# Reading swaps at an antibody–glyoxalase interface

The target is a glyoxalase from Pseudomonadota, possibly just one domain of the protein. The binder, an antibody Fv, sits over a short acidic helix, the loop that follows it, and neighboring strands and loops.

Target sequence: MDKMHHIAIEVKAIDEAINWYKKNTKCKVSYQDNTWAMIQYENISLALVLPGMHPPHIAFEKNNAEDYGELIPHRDGTASVYIKDPANNAVEILKKNFSNK

Starting Fv: VH: EVQLQESGPSLVKPSQTLSLTCSVTGDGGRRYAVSWIRKFPGNKLEYMGYINVDGQTYYHPSLKSRISITRDTSKNQYYLQLNSVTTEDTATYYCARSRGGYWGQGTSVTVSS VL: DIVLTQSPATLSVTPGDSVSLSCRASQSVRVFLHWYQQKSHESPRLLIKYASQSLSGIPSRFSGSGSGTDFTLSINSVETEDFGMYFCQQTGNKPFTFGGGTKLEIK

The predicted pose of the binder on its target:
Amino acid sequence: MDKMHHIAIEVKAIDEAINWYKKNTKCKVSYQDNTWAMIQYENISLALVLPGMHPPHIAFEKNNAEDYGELIPHRDGTASVYIKDPANNAVEILKKNFSNK
Amino acid sequence: EVQLQESGPSLVKPSQTLSLTCSVTGDGGRRYAVSWIRKFPGNKLEYMGYINVDGQTYYHPSLKSRISITRDTSKNQYYLQLNSVTTEDTATYYCARSRGGYWGQGTSVTVSS
Amino acid sequence: DIVLTQSPATLSVTPGDSVSLSCRASQSVRVFLHWYQQKSHESPRLLIKYASQSLSGIPSRFSGSGSGTDFTLSINSVETEDFGMYFCQQTGNKPFTFGGGTKLEIK
């Protein structure tokens, strides 16, 4: 079974959203800057993104992500491709393992 | 075994449209991202563009105004169209799947009046 | 555009020699650098992906290393079937680009 990595939702402001989720849920903020954030939960992460920076999306980890398209590198050493499902929801296919295996 | 095979004309006149087909077999009919690459005389390789599994495309900026990459999923075929060709488009054209893990044999295209 | 500079342009060796081929990027491509072999009258063949990942069906004498801007393809004990062109390709930034190639030829 594939692993879901995160859900990304659009928020109006990163600081305000972080405060709301920390107040209303038990979580750990694993990354934050002025343009996006990642909140860690027991079973999945929640990404917070600003309008126009990234579309809201769901992300799956797959070692064969290249089968879906050319990967775009991220700052954290991962790479992914964004595709659309039939209803135009953004889906990220994420590859984390680039080591020799 | 996965096989890709390019087909199309070997000679095209300047200002015409180059149309190539990439036929994919041995893959169980699954959809994959496919790229088009060309090799010019003198061993220079150029990445032309790709089509993702969902049909989204990317084109090299120098070709963006005259290139089209499409597919017919029922035939497991992928198409390259390059409009308004010049002699500088003379090259061997390849299709490739999954970051170049599988390449076609290539098809040589000469653009000449 | 990211320029990939391959050196040497030609490498003349005797079968059994071990060799290293260089690919240098004009700016960092992290590990998004891939190596291809192309023999006469054949299509390119992917040898190494993501700087150092081996692929099924590629002889173990081929290995890759590097990250950022400096990358190396190593061939331990060259065999007669290895002669041909070697290209690096980066996919760290669009547009994706190839190096100019290194010709590996018999001495």

Numbering runs sequentially along each chain. Binder residues are labeled heavy or light, and all others belong to the target. At the start, the heavy chain covers target E66 through E70 and reaches I83 and K84, while the light chain lies mainly against P73, F98 and E66.

The structures are models, and every gain, loss or tie in binding is computed rather than measured. Each round is compared with the parent sequence, meaning the best design up to that point.

## Round 1

Heavy A33T/light R30V is computed to be unfavorable. In the parent, heavy A33 in CDR-H1 makes a backbone-to-backbone hydrogen bond with target D67 and rests against Y68 and G69. Light R30 in CDR-L1 lies on P73 and hydrogen-bonds to the H74 backbone.

The variant cannot be placed reliably on the target. Threonine's branch may crowd the close backbone approach, and valine cannot make arginine's side-chain hydrogen bond, but either swap could be responsible. Both are dropped.

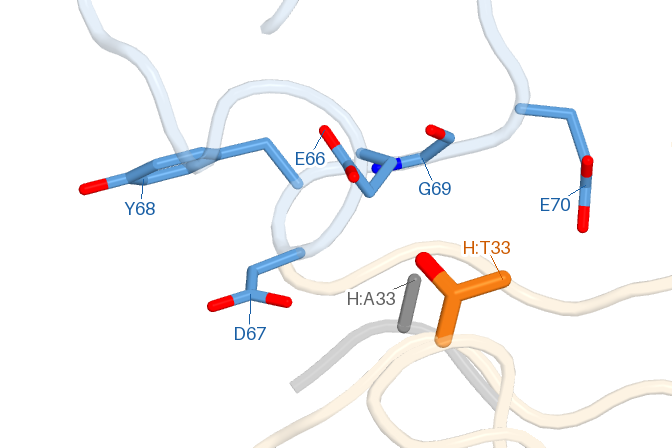
Heavy A33T beside target E66 through E70, with the old side chain in gray, the new one in orange and target residues in blue. Throughout, dashed lines are the polar contacts of just the one model drawn; the text goes by what most predictions agree on, which may be fewer bonds.

## Round 2

Light G92N ranks about level with the parent. This CDR-L3 position only grazes target P73, whether it is glycine or asparagine. The added amide apparently finds nothing useful to do, and glycine stays.

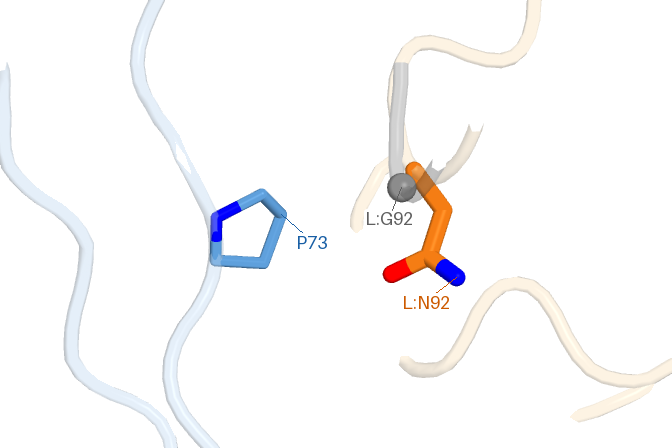
Light G92N near target P73.

## Round 3

Light F32Y ranks lower. The parent's phenylalanine, in CDR-L1, sits against a nonpolar patch made of target P73, A79 and F98. With tyrosine, the model finds no dependable binding pose. The only addition is a hydroxyl, which may lack room or a hydrogen-bonding partner here. The swap is discarded.

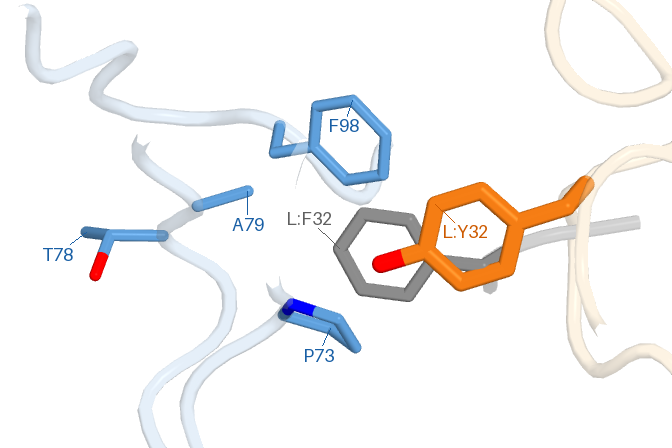
Light F32Y with target P73, T78, A79 and F98.

## Round 4

Heavy S35R/D54E is computed to be unfavorable. Heavy S35 in CDR-H1 just brushes target E70, while heavy D54 in CDR-H2 touches I83 and hydrogen-bonds to the K84 backbone.

No trustworthy pose emerges for the pair. Arginine near E70 sounds attractive, but it may not fit where serine did, and glutamate's extra carbon could misplace the carboxylate. The causes cannot be separated, and neither swap is kept.

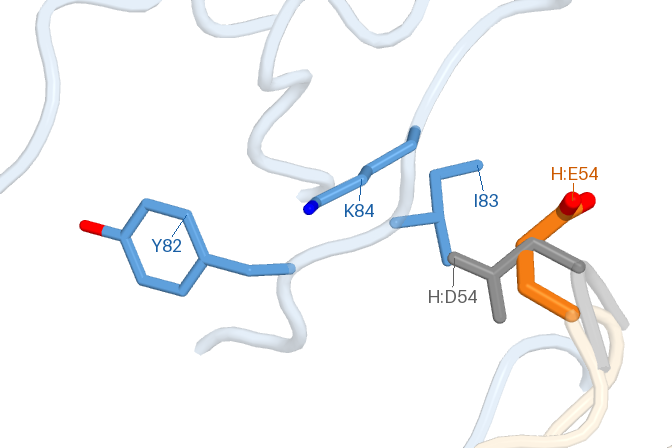
Heavy D54E with target Y82, I83 and K84.

## Round 5

With light F32W, the design ranks lower. Phenylalanine's fit against target P73, A79 and F98 again gives way to an uncertain pose. Tyrosine and tryptophan both enlarge the side chain and add a polar group, so this spot probably has little room for extra bulk or polarity. The parent is unchanged.

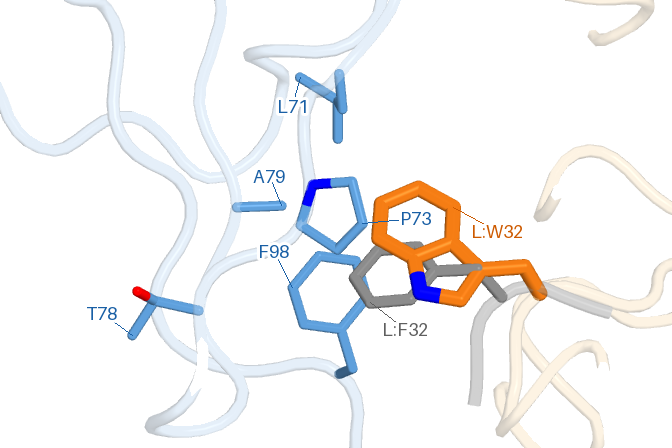
Light F32W among target L71, P73, T78, A79 and F98.

## Round 6

Heavy A33M/light F32M is computed to be favorable. Heavy M33 keeps the backbone hydrogen bond to target D67 and the contact with G69, though it gives up Y68. Light M32 still meets P73 and F98 but no longer A79. Nearby, light Y50 gains contact with L71 and loses its hydrogen bond to E66, and light R30 loses its bond to H74.

Methionine is nonpolar, unbranched and flexible, so it may adapt where stiffer side chains cannot. The contacts alone do not explain the gain or say which swap supplies it. Both enter the parent sequence.

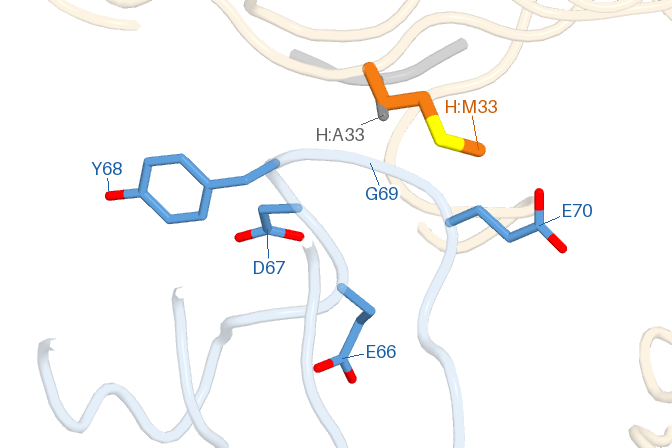
Heavy A33M against target E66 through E70.

## Round 7

Heavy R31P/D54I ranks higher, and both swaps are carried forward. Heavy position 31 in CDR-H1 makes no lasting target contact as either residue. At heavy 54, the aspartate that touched I83 and the K84 backbone becomes an isoleucine resting on Y68.

The whole pose shifts. Heavy M33 now lies against D67 and still hydrogen-bonds to it through its own backbone. Heavy N52 bonds to the Y68 backbone as heavy V53 stops doing so, and heavy Y50 leaves E70. Isoleucine plausibly suits the aromatic Y68 while removing a negative charge near an acidic surface, and proline may stiffen its loop. Their separate contributions are unknown.

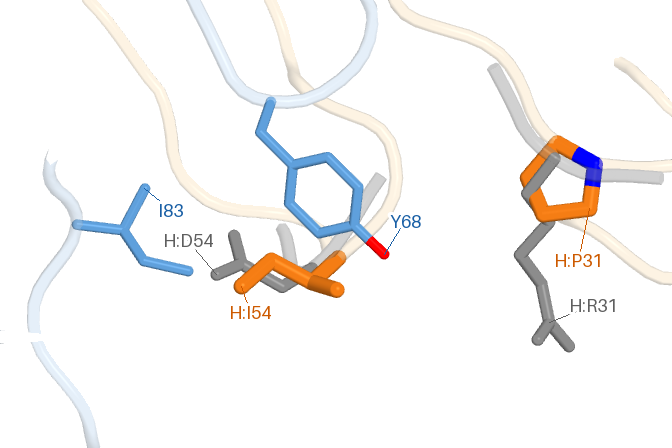
Heavy D54I and R31P with target Y68 and I83, the old binder laid onto the new pose.

## Round 8

The double alanine swap heavy Y32A/Q56A is computed to be unfavorable. Heavy Y32 covers target D67, which alanine scarcely reaches. Heavy Q56 in CDR-H2 now hydrogen-bonds to the K84 backbone, and alanine loses that link.

Elsewhere, heavy M33 leaves G69 and light R30 leaves I72. Heavy R99 trades a salt bridge with D67 for one with E70, while light K49 pairs with E66 but approaches the like-charged K95. Losing direct contacts at both trimmed positions is a reasonable explanation, and the parent stands.

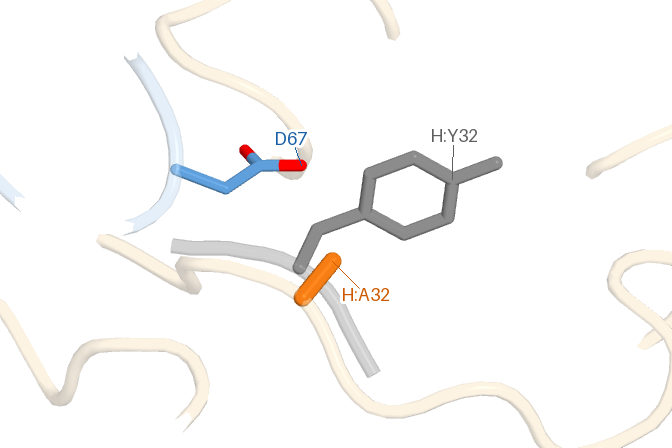
Heavy Y32A beside target D67.

## Round 9

Light V31S/Y50E ranks far lower and is rejected. Light V31 in CDR-L1 rests on target P73, but serine hardly touches it. In CDR-L2, glutamate still contacts F98, as light Y50 did. The effects reach the other chain: heavy Y32 loses D67, heavy M33 loses its hydrogen bond to D67, and heavy R99 loses E66.

Glutamate is the likelier culprit, though it is not isolated. It replaces an aromatic partner for F98 with a negative charge, close to an already acidic site.

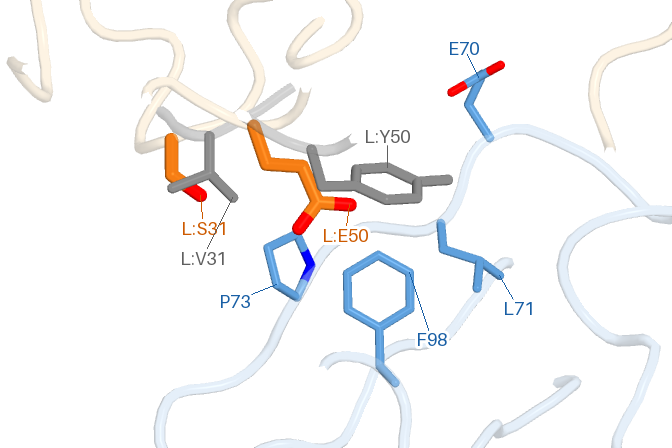
Light Y50E and V31S with target E70, L71, P73 and F98.

## Round 10

Light V31L/S54Y is computed to be roughly neutral and is not kept. Leucine loses valine's contact with target P73. Light S54 in CDR-L2 has no persistent contact in this parent, and tyrosine only skims K101. Giving up the valine contact at little apparent cost adds to the suspicion about light Y50E in round 9.

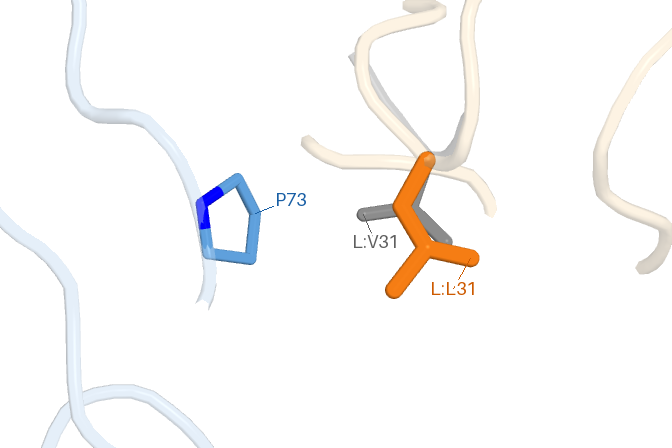
Light V31L near target P73.

## Round 11

Heavy G100K ranks higher and joins the parent sequence. The CDR-H3 glycine has no regular target contact, whereas lysine lies along E66 and forms a salt bridge with it, despite also approaching the positive K95.

The surrounding arginines rearrange. Heavy R30 and heavy R97 gain salt bridges to D67, and heavy R99 moves from E66 and D67 onto E70. This swap comes alone, so the gain is its own. The likely reason is that an extra cation lets the binder's positive charges spread over the whole acidic stretch.

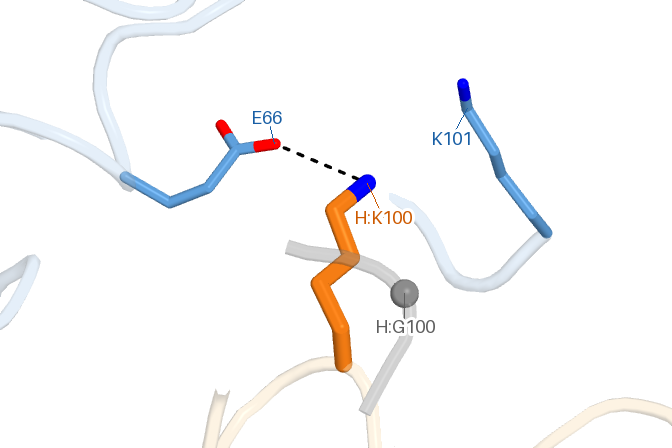
Heavy G100K with target E66 and K101.

## Round 12

Light M32I/S56T leaves the ranking essentially unchanged. Light M32 now contacts target E70 and I72, and isoleucine shifts to I72 and P73. Light 56 in CDR-L2 stays clear of the target either way.

Light Y50 and light T91 lose their hydrogen bonds to E70, perhaps offset by isoleucine's nonpolar fit. Light 32 seems to accept more than one aliphatic shape, but the parent is retained.

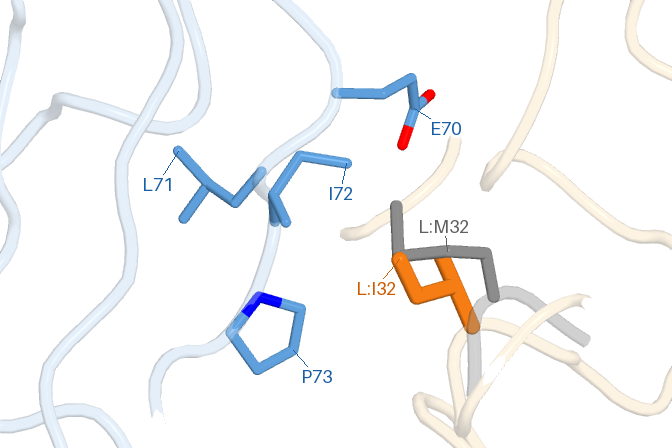
Light M32I beside target E70, L71, I72 and P73.

## Round 13

Heavy Y32V is computed to be about neutral. Valine still sits against target D67, although heavy R30 loses its salt bridge there. An aromatic ring therefore seems unnecessary, provided the side chain reaches D67, as alanine barely did. Tyrosine stays.

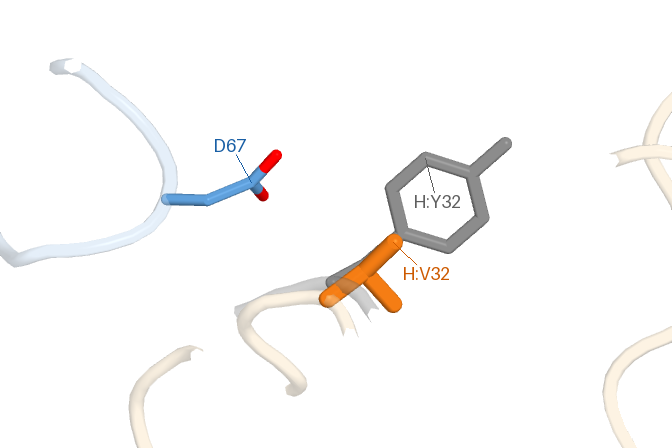
Heavy Y32V next to target D67.

## Round 14

Heavy M33R/R99Q ranks about the same as the parent. Heavy R33 preserves methionine's contacts with target D67 and G69, including the backbone hydrogen bond, and adds a bond to the E66 backbone and a salt bridge to E70. Heavy 99 in CDR-H3 gives up its own E70 salt bridge, with glutamine touching E66 and hydrogen-bonding to D67.

This looks like a handover, in which E70 gets its positive partner from a different loop. The pair is not adopted.

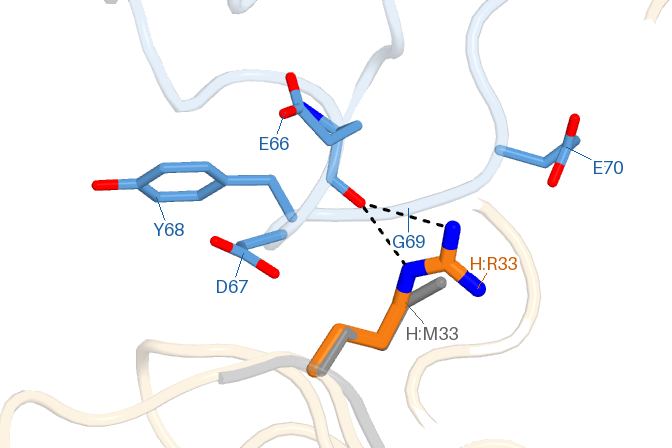
Heavy M33R with target E66 through E70.

## Round 15

Heavy Y32F makes no appreciable difference to the ranking. Phenylalanine covers target D67 as tyrosine does, suggesting that the hydroxyl contributes little. The parent keeps tyrosine.

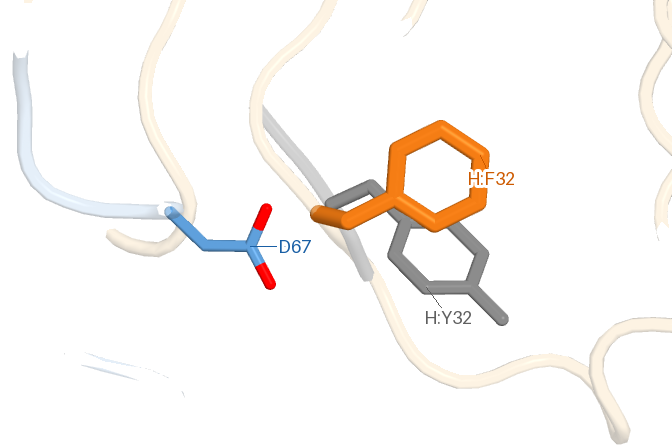
Heavy Y32F next to target D67.

## Round 16

Light L55F is computed to be about neutral. Neither side chain at this CDR-L2 position holds a contact with the target, so the ring probably has nothing to work with. Leucine remains.

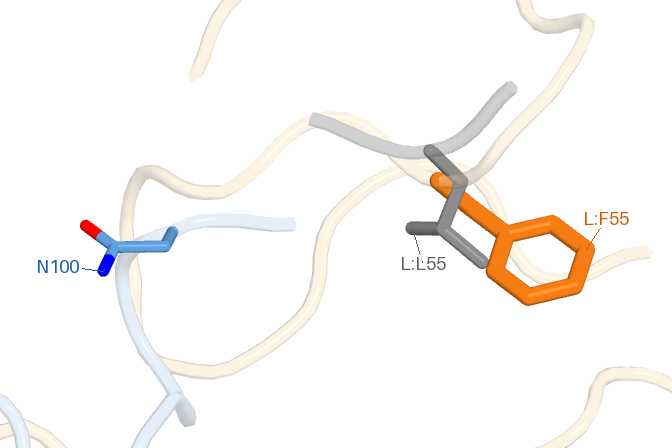
Light L55F with target N100.

## The resulting design

The best design is the round 11 sequence, carrying heavy R31P/A33M/D54I/G100K and light F32M. It ranks far higher than the start, and its predicted interface is moderately confident.

Final Fv: VH: EVQLQESGPSLVKPSQTLSLTCSVTGDGGRPYMVSWIRKFPGNKLEYMGYINVIGQTYYHPSLKSRISITRDTSKNQYYLQLNSVTTEDTATYYCARSRKGYWGQGTSVTVSS VL: DIVLTQSPATLSVTPGDSVSLSCRASQSVRVMLHWYQQKSHESPRLLIKYASQSLSGIPSRFSGSGSGTDFTLSINSVETEDFGMYFCQQTGNKPFTFGGGTKLEIK

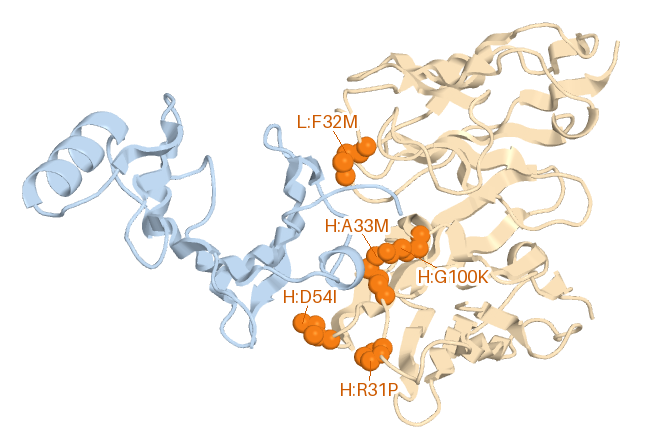
The final complex, with the target in pale blue, the binder in pale orange and side chains that differ from the start as orange spheres.

## What this target wants

Above all, the predictions favor positive partners for the target's acidic stretch: heavy K100 for E66, heavy R30 and heavy R97 for D67, and heavy R99 for E70, a job heavy R33 appears able to take over. Light Y50 and light T91 also hydrogen-bond to E70.

Around those charges, the models favor close packing. Heavy 32 needs enough side chain to reach D67, and tyrosine, phenylalanine and valine all serve. Heavy 33 suits a long, flexible residue with its backbone bonded to D67. Heavy N52, heavy V53 and the nonpolar heavy I54 gather around Y68, while heavy Q56 reaches the K84 backbone. Light 32 suits methionine or isoleucine near I72, and light Y50 supplies a ring against P73 and F98.

The clearest things to avoid are tyrosine and tryptophan at light 32, both computed to be unfavorable in the starting design. Paired swaps also argue, less directly, against an acid at light 50 and against trimming heavy 32 and heavy 56 to alanine together. The swaps tried at peripheral positions, light 54, 55, 56 and 92, bring no predicted gain in binding.